The target was a DUF4878 domain-containing protein from Limnobacter.

Target sequence: MKTHYMAVVLALGLFGCSGAPGDSDVQTALQTTLRTQVQEQMNVMSALGGKSASEAAQAMLGMPKPEDIHIEDMDVSDAQKQENGDYVVKANFTTKVGEKKEKSSAKLTLSKVNGQWKISGMEKL

Starting binder: MSFNLFFGLFSSEDSKRKFELASLVARLKKNPGDPVTRREIRRLRRQFKSPREFREVYRAFLDLDQ

Predicted starting complex, target first:
């Protein structure tokens, strides 16, 4: 118990310091990850075909601007800690792109990287 | 196990194919003789549900100026 408990306590202490992600944590992580991924796709398109190509992707393919993506009304439940320290949660939320809103449900995998929650997986429900 | 959340939440597999085609067409415009890019476009064409969807994206990005 002493030495083994100390090792287990340190590992649990690290998880305890992170804690399970709450509604706000998941909402921010999801919104930030989506905006980053969209920005990266737009950057790739611009590098390949210039501003014209990125503008066409927005207009013709329906690629939103990163700043137009909002996650609202996040409701997180059933948080389950994984062996690697990640959390899998059930999430109900609203995705808003411009004026259009859509309710979604998903299982989200969250990893804490450099003190920030990051979405590392998703299964739409 | 897709890591790309945008295509999982906002886009169908069809939208993903359209975006990939647009990228390949942009690459083709920079180097029209690139046999790898032309081959990849031909392969991707077979994955489209309809020739009309393929042509719409292909021509839209091909006809972009500058």
């Amino acid at each position: 118990m002493k030495t083994h408990y100390m090792a287990v306590v340190l590992a649990l202490g690290l998880f305890g310091c992170s804690g399970a992600p709450g509604d706000s944590d998941v909402q921010t992580a999801l919104q930030t990850t989506l905006r980053t991924q969209v920005q990266e796709q737009m950057n790739v398109m611009s590098a390949l075909g210039g501003k014209s190509a990125s503008e066409a992707a927005q207009a013709m393919l329906g690629m939103p601007k990163p700043e137009d993506i909002h996650i609202e009304d996040m409701d997180v439940s059933d948080a389950q800690k994984q062996e690697n320290g990640d959390y899998v949660v059930k999430a109900n939320f609203t995705t808003k792109v411009g004026e259009k809103k859509e309710k979604s449900s998903a299982k989200l995998t969250l990893s804490k990287v450099n003190g920030q929650w990051k979405i590392s997986g998703m299964e739409k429900l | 196990m897709s890591f790309n959340l945008f295509f999982g939440l906002f886009s169908s597999e069809d939208s993903k194919r359209k975006f990939e085609l647009a990228s390949l067409v942009a690459r083709l415009k920079k180097n029209p003789g690139d046999p790898v890019t032309r081959r990849e476009i031909r392969r991707l064409r077979r994955q489209f549900k309809s020739p009309r969807e393929f042509r719409e994206v292909y021509r839209a990005f091909l006809d972009l100026d500058q």

All structures and binding outcomes here were predicted computationally, and none was measured.

The first mutant combined asparagine 4 to glutamine, phenylalanine 10 to glutamine and phenylalanine 19 to tyrosine. In simulations it was predicted to bind less favorably than the starting binder, which remained the template. Phe10 had rested against the target's Leu34, Ile69, Thr95 and Val97, a mostly nonpolar patch that may suit glutamine poorly. The mutant could not be placed reliably, though, and any of its replacements could have contributed.

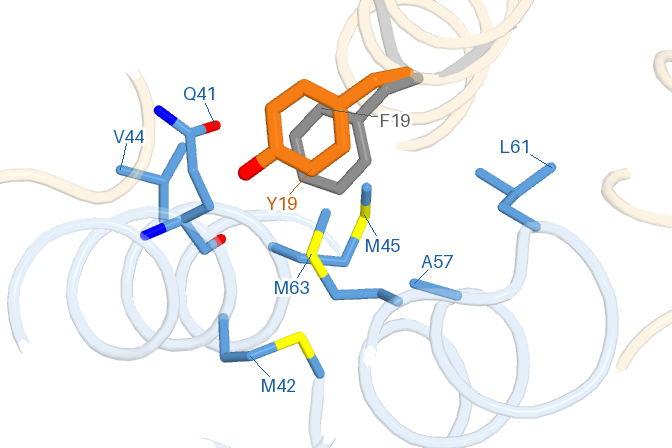
Phenylalanine 19 (gray) to tyrosine (orange), overlaid on the template's pose, with target residues including Gln41, Met45 and Leu61 in blue. Only one of the repeated predictions is pictured each time, with dashes for its possible hydrogen bonds; only those that persist from model to model count as bonds in the text.

Given asparagine 4 to serine, the binder was expected to bind about as well as before, and the template stayed. Asn4 had only grazed the target's Gln37 and Gln41, and serine still grazed Gln37. Elsewhere, the binder's Phe3 gained packing while Phe6 and Phe19 lost some.

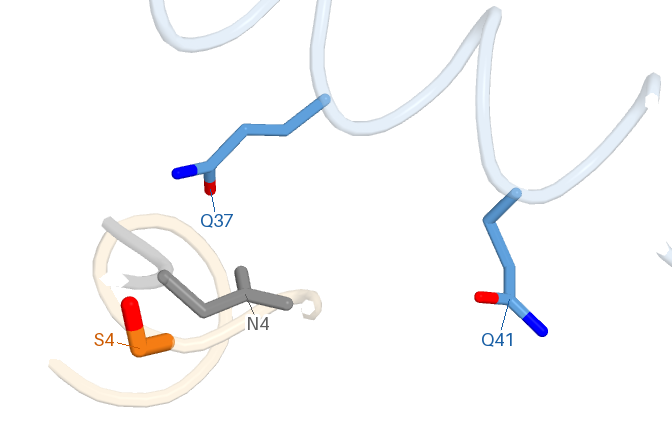
Asparagine 4 to serine, beside target Gln37 and Gln41.

Leucine 5 to glutamate likely disfavored complex formation and was dropped. Leu5, in the binder's first helix, had nestled among the target's Thr33, Leu34, Gln37, Ile119 and Met122. No dependable pose emerged with glutamate, plausibly because burying a charge among those side chains is costly.

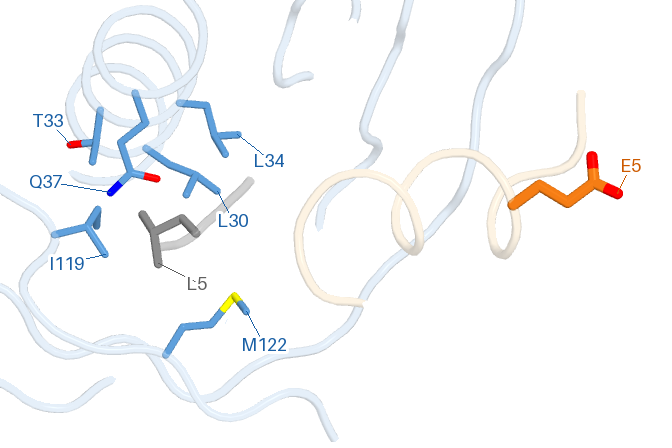
Leucine 5 to glutamate, overlaid on the template's pose near target Leu34, Ile119 and Met122.

The mutant with phenylalanine 3 to glutamate and leucine 5 to asparagine was computed to bind less favorably than the template. Phe3, in the binder's opening loop, had touched target Ser120 and made a backbone hydrogen bond to target Gln37. Both replacements traded hydrophobic surface for polar groups, but the new placement was uncertain and their effects could not be separated.

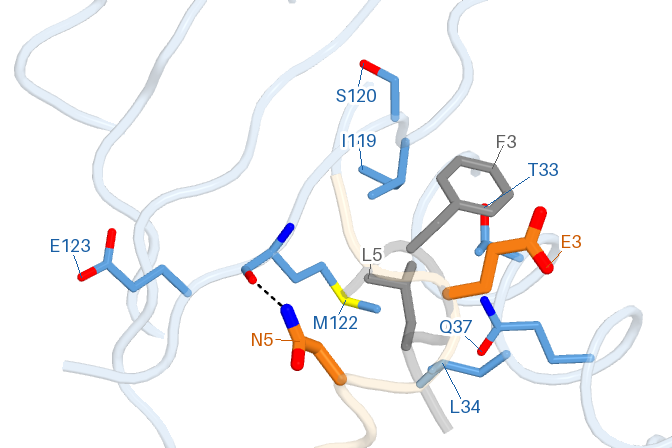
Leucine 5 to asparagine and phenylalanine 3 to glutamate, near target Leu34, Gln37 and Ser120.

With phenylalanine 10 to leucine, the binder was predicted to bind better, and this mutant became the template. Leu10 met the same target residues as the ring had: Leu34, Ile69, Thr95 and Val97. The contacts alone did not explain the gain, although a smaller, branched side chain may have fitted more comfortably.

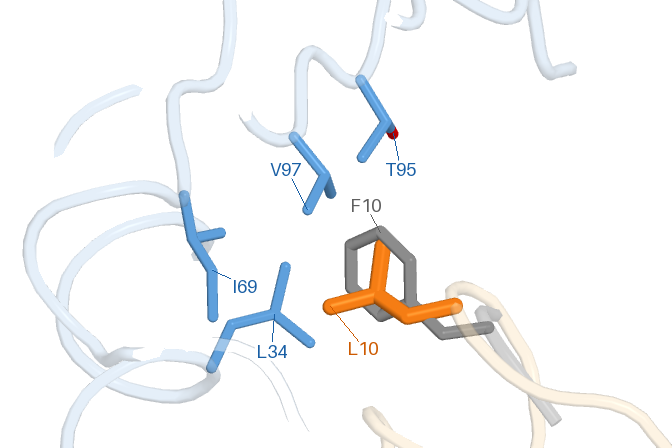
Phenylalanine 10 to leucine, with target Leu34, Ile69, Thr95 and Val97.

Phenylalanine 3 to tyrosine together with leucine 64 to glutamine likely hindered complex formation, so neither was kept. In the new template, Phe3 lay along target strand residues Ile119, Ser120 and Gly121, while Leu64 leaned on the target's Ser52 and Ala53. Added polarity at either end might have been responsible, but there was no trustworthy pose to check.

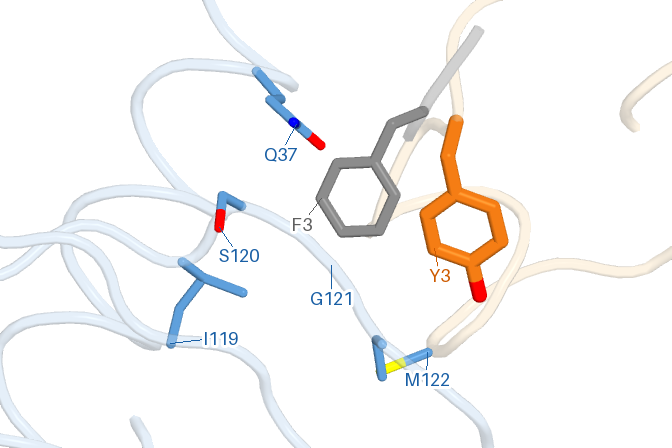
Phenylalanine 3 to tyrosine, near target Ile119, Ser120 and Gly121.

In simulations, the phenylalanine 3 to leucine mutant was predicted to bind far less favorably than the template, and it found no convincing position. Leucine is also hydrophobic, so greasiness alone seemed insufficient. The target strand around Gly121 may prefer a flat, nonpolar ring.

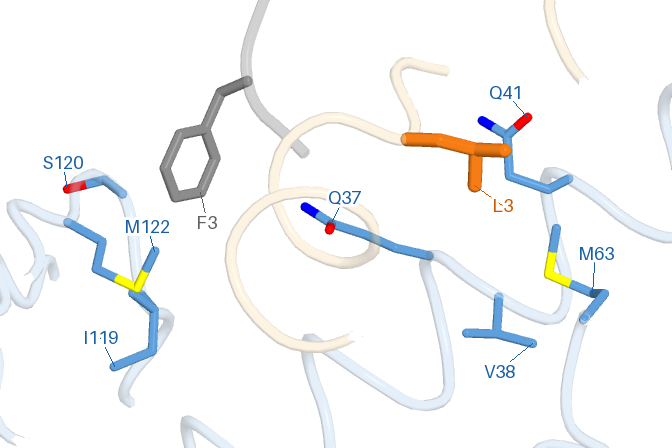
Phenylalanine 3 to leucine, overlaid on the template's pose near target Gln37, Ile119 and Ser120.

Given leucine 9 to lysine, the binder was expected to bind far worse, and the template stood. Leu9 had pressed from the first helix into the target's Leu34, Phe93 and Met122. The mutant's pose was unresolved, but those side chains would probably offer little compensation for stripping water from a charged amine.

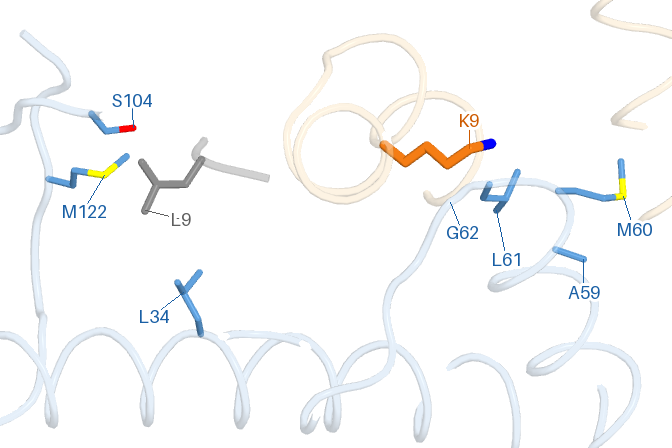
Leucine 9 to lysine, overlaid on the template's pose, with target residues including Leu34 and Met122.

Asparagine 4 to glutamine, this time alone, likely disfavored complex formation and was set aside. Asn4 had only brushed the target's Gln37 and Gln41, and the mutant gave no reliable complex, so the contacts did not explain the cost of one extra methylene.

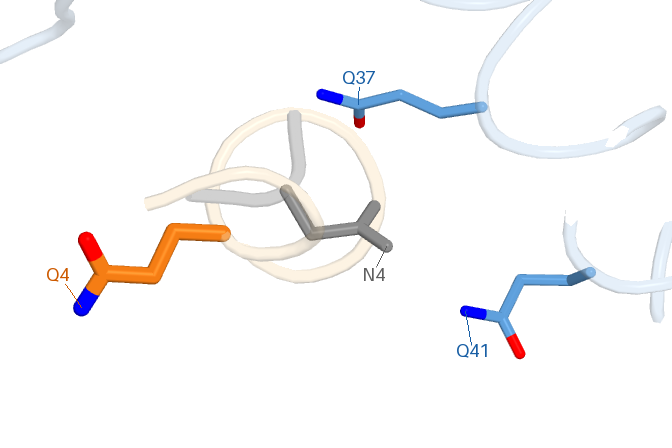
Asparagine 4 to glutamine, beside target Gln37 and Gln41.

Next came asparagine 4 to tryptophan, leucine 10 to serine and alanine 60 to aspartate, a mutant modelled to bind far less favorably than the template. Its placement was unclear, and each replacement was suspect. Tryptophan added bulk at the interface's edge, serine removed the side chain that had covered target Ile69 and Val97, and aspartate put a charge where Ala60 had touched target Met60.

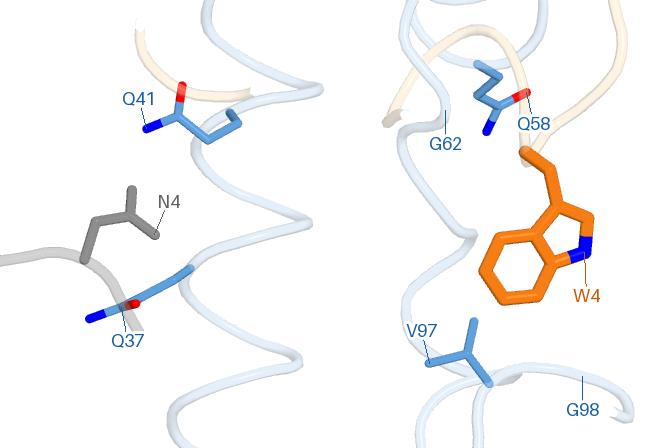
Asparagine 4 to tryptophan, overlaid on the template's pose, with target residues including Gln37 and Gln41.

With alanine 26 to leucine, the binder was predicted to bind far better, making this the new template. From the second helix, Ala26 had reached only the target's Leu48. Leucine kept that contact and extended to target Gly49 and Ala53, while the binder's Phe61 gave up Ala53. The longer side chain probably filled nonpolar space that alanine had left open.

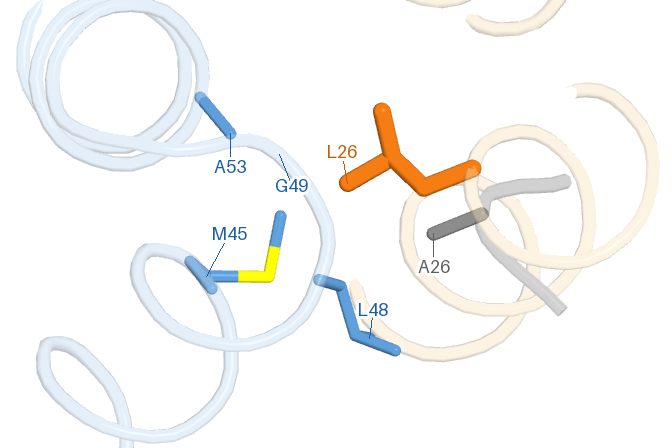
Alanine 26 to leucine, with target Met45, Leu48, Gly49 and Ala53.

Asparagine 4 to tyrosine plus phenylalanine 61 to asparagine likely disfavored complex formation strongly, and both were discarded. Phe61, in the fourth helix, had packed against the target's Met45, Ala56 and Leu61. Neither new residue held a steady contact, and the binder's Phe3 and Leu26 also lost some packing. Removing the ring seemed the likelier cause, though it was not tested alone.

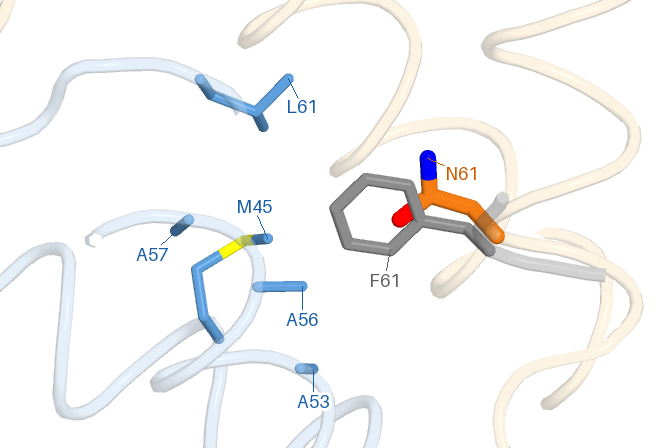
Phenylalanine 61 to asparagine, near target Met45, Ala56 and Leu61.

The mutant carrying leucine 5 to isoleucine, serine 23 to valine and alanine 60 to isoleucine was computed to bind more favorably and became the template. Ile5 packed less widely than leucine but kept the target's Thr33, Leu34 and Met122, along with the backbone hydrogen bond to Gln37. Val23 settled against target Leu48, which serine had only skimmed, and Ile60 stayed on target Met60. The binder's Phe6 also gained a backbone hydrogen bond to target Gln37. Extra nonpolar surface may have helped, but the credit belonged to the set.

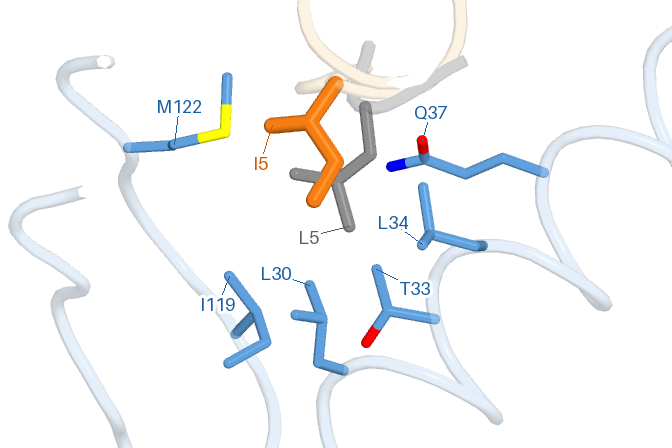
Leucine 5 to isoleucine, near target Thr33, Leu34, Gln37 and Met122.

Given glycine 8 to phenylalanine and phenylalanine 19 to tyrosine, the binder was expected to bind worse, so the template was retained. Phe8 packed against the target's Met122 and Lys124, where glycine had made little contact, and Tyr19 added hydrogen bonds to target Gln41. However, the binder's Phe3 lost its hold on target Gln37, Ile119 and Ser120, which may have outweighed those additions.

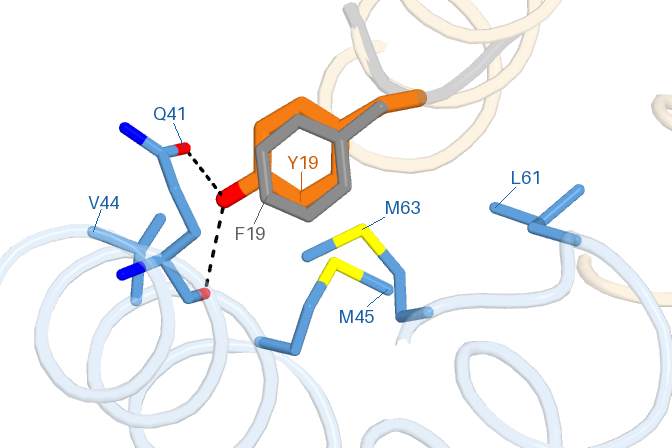
Phenylalanine 19 to tyrosine, near target Gln41, Met45 and Leu61.

Serine 2 to proline with phenylalanine 19 to tyrosine likely favored complex formation, and both entered the template. Position 2 had no lasting target contact before or after. Tyr19 preserved the ring's packing against target Gln41, Met45, Leu61 and Met63 and added a hydrogen bond to the Gln41 backbone. That bond, or proline stiffening the loop, could have helped. The result cast suspicion on Phe8 in the previous mutant, though tyrosine was never tested alone.

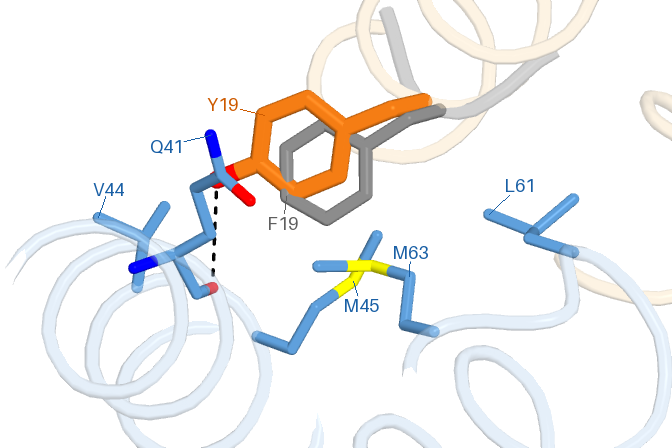
Phenylalanine 19 to tyrosine, with target Gln41, Val44, Met45, Leu61 and Met63.

In simulations, the mutant with tyrosine 19 to tryptophan, leucine 64 to tyrosine and glutamine 66 to serine was predicted to bind far less favorably than the template. Trp19 additionally reached the target's Met42 and Ala57, but the binder's Phe61 lost target Met45 and its Leu9 shed some packing. Tyr64 left target Ala56 and bonded to the backbone of target Gly49, a bond that position 66 lost. The larger rings may have disturbed the surrounding fit.

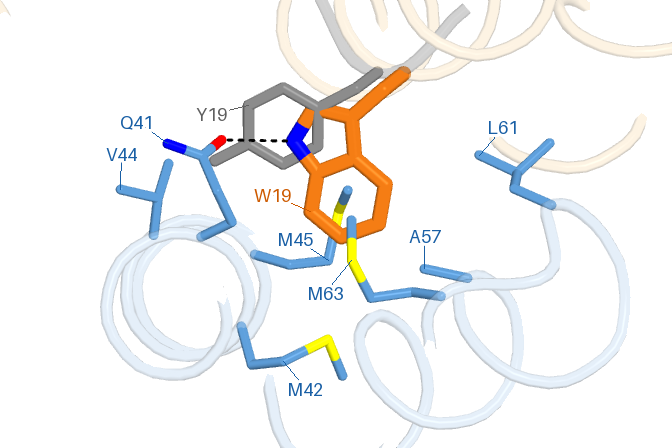
Tyrosine 19 to tryptophan, near target Gln41, Met42, Met45 and Ala57.

With glycine 8 to isoleucine, valine 25 to isoleucine and leucine 64 to aspartate, the binder was predicted to bind far worse than the template. Leu64 had covered the target's Ser52, Ala53 and Ala56, whereas aspartate scarcely reached Ser52. Ile8 gained target Leu34 and Met122, but the binder's Phe6 slipped off target Val38 and Pro64. Position 25 stayed out of steady contact. Lost packing at 64 and crowding at 8 were both plausible causes.

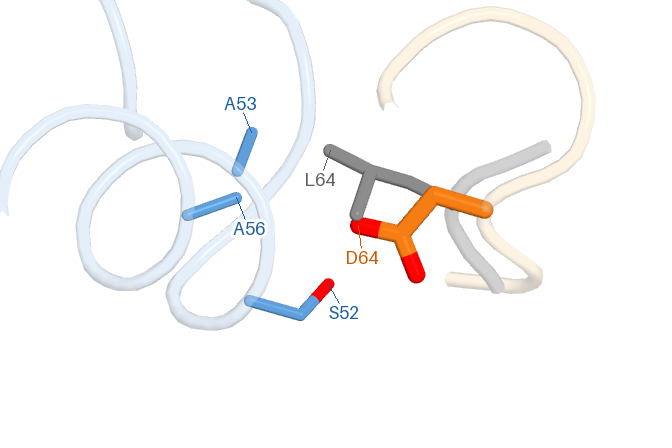
Leucine 64 to aspartate, with target Ser52, Ala53 and Ala56.

The best design overall carried Pro2, Ile5, Leu10, Tyr19, Val23, Leu26 and Ile60. It had a confidently modelled interface and was predicted to bind far better than the start.

Final binder: MPFNIFFGLLSSEDSKRKYELAVLVLRLKKNPGDPVTRREIRRLRRQFKSPREFREVYRIFLDLDQ

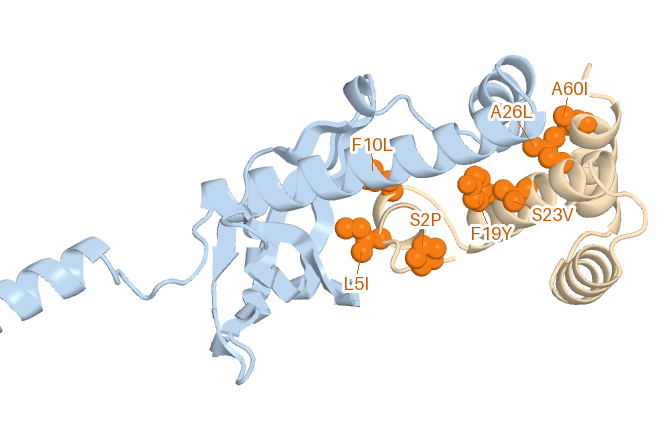
The final complex, with the target pale blue, the binder pale orange and side chains that differ from the start as orange spheres.

The predictions favored a binder with closely fitted, mostly nonpolar side chains. Near its N-terminus, that meant phenylalanine at 3 along the target strand, and isoleucine or leucine at 5 with leucines at 9 and 10 around target Leu34, supported by backbone hydrogen bonds to target Gln37. Against the target's helical stretch from Gln41 to Leu61, they favored phenylalanine or tyrosine at 19, phenylalanine at 61, leucine at 64 and especially leucine at 26. Valine at 23 and isoleucine at 60 were favored as part of a group.

The predictions argued against charge at binder positions 5 and 9, leucine at 3 and glutamine at 4. Less certainly, since these came only in combinations, they discouraged polar side chains at 3, 10, 60, 61 and 64, bulk at 8 and tryptophan at 19.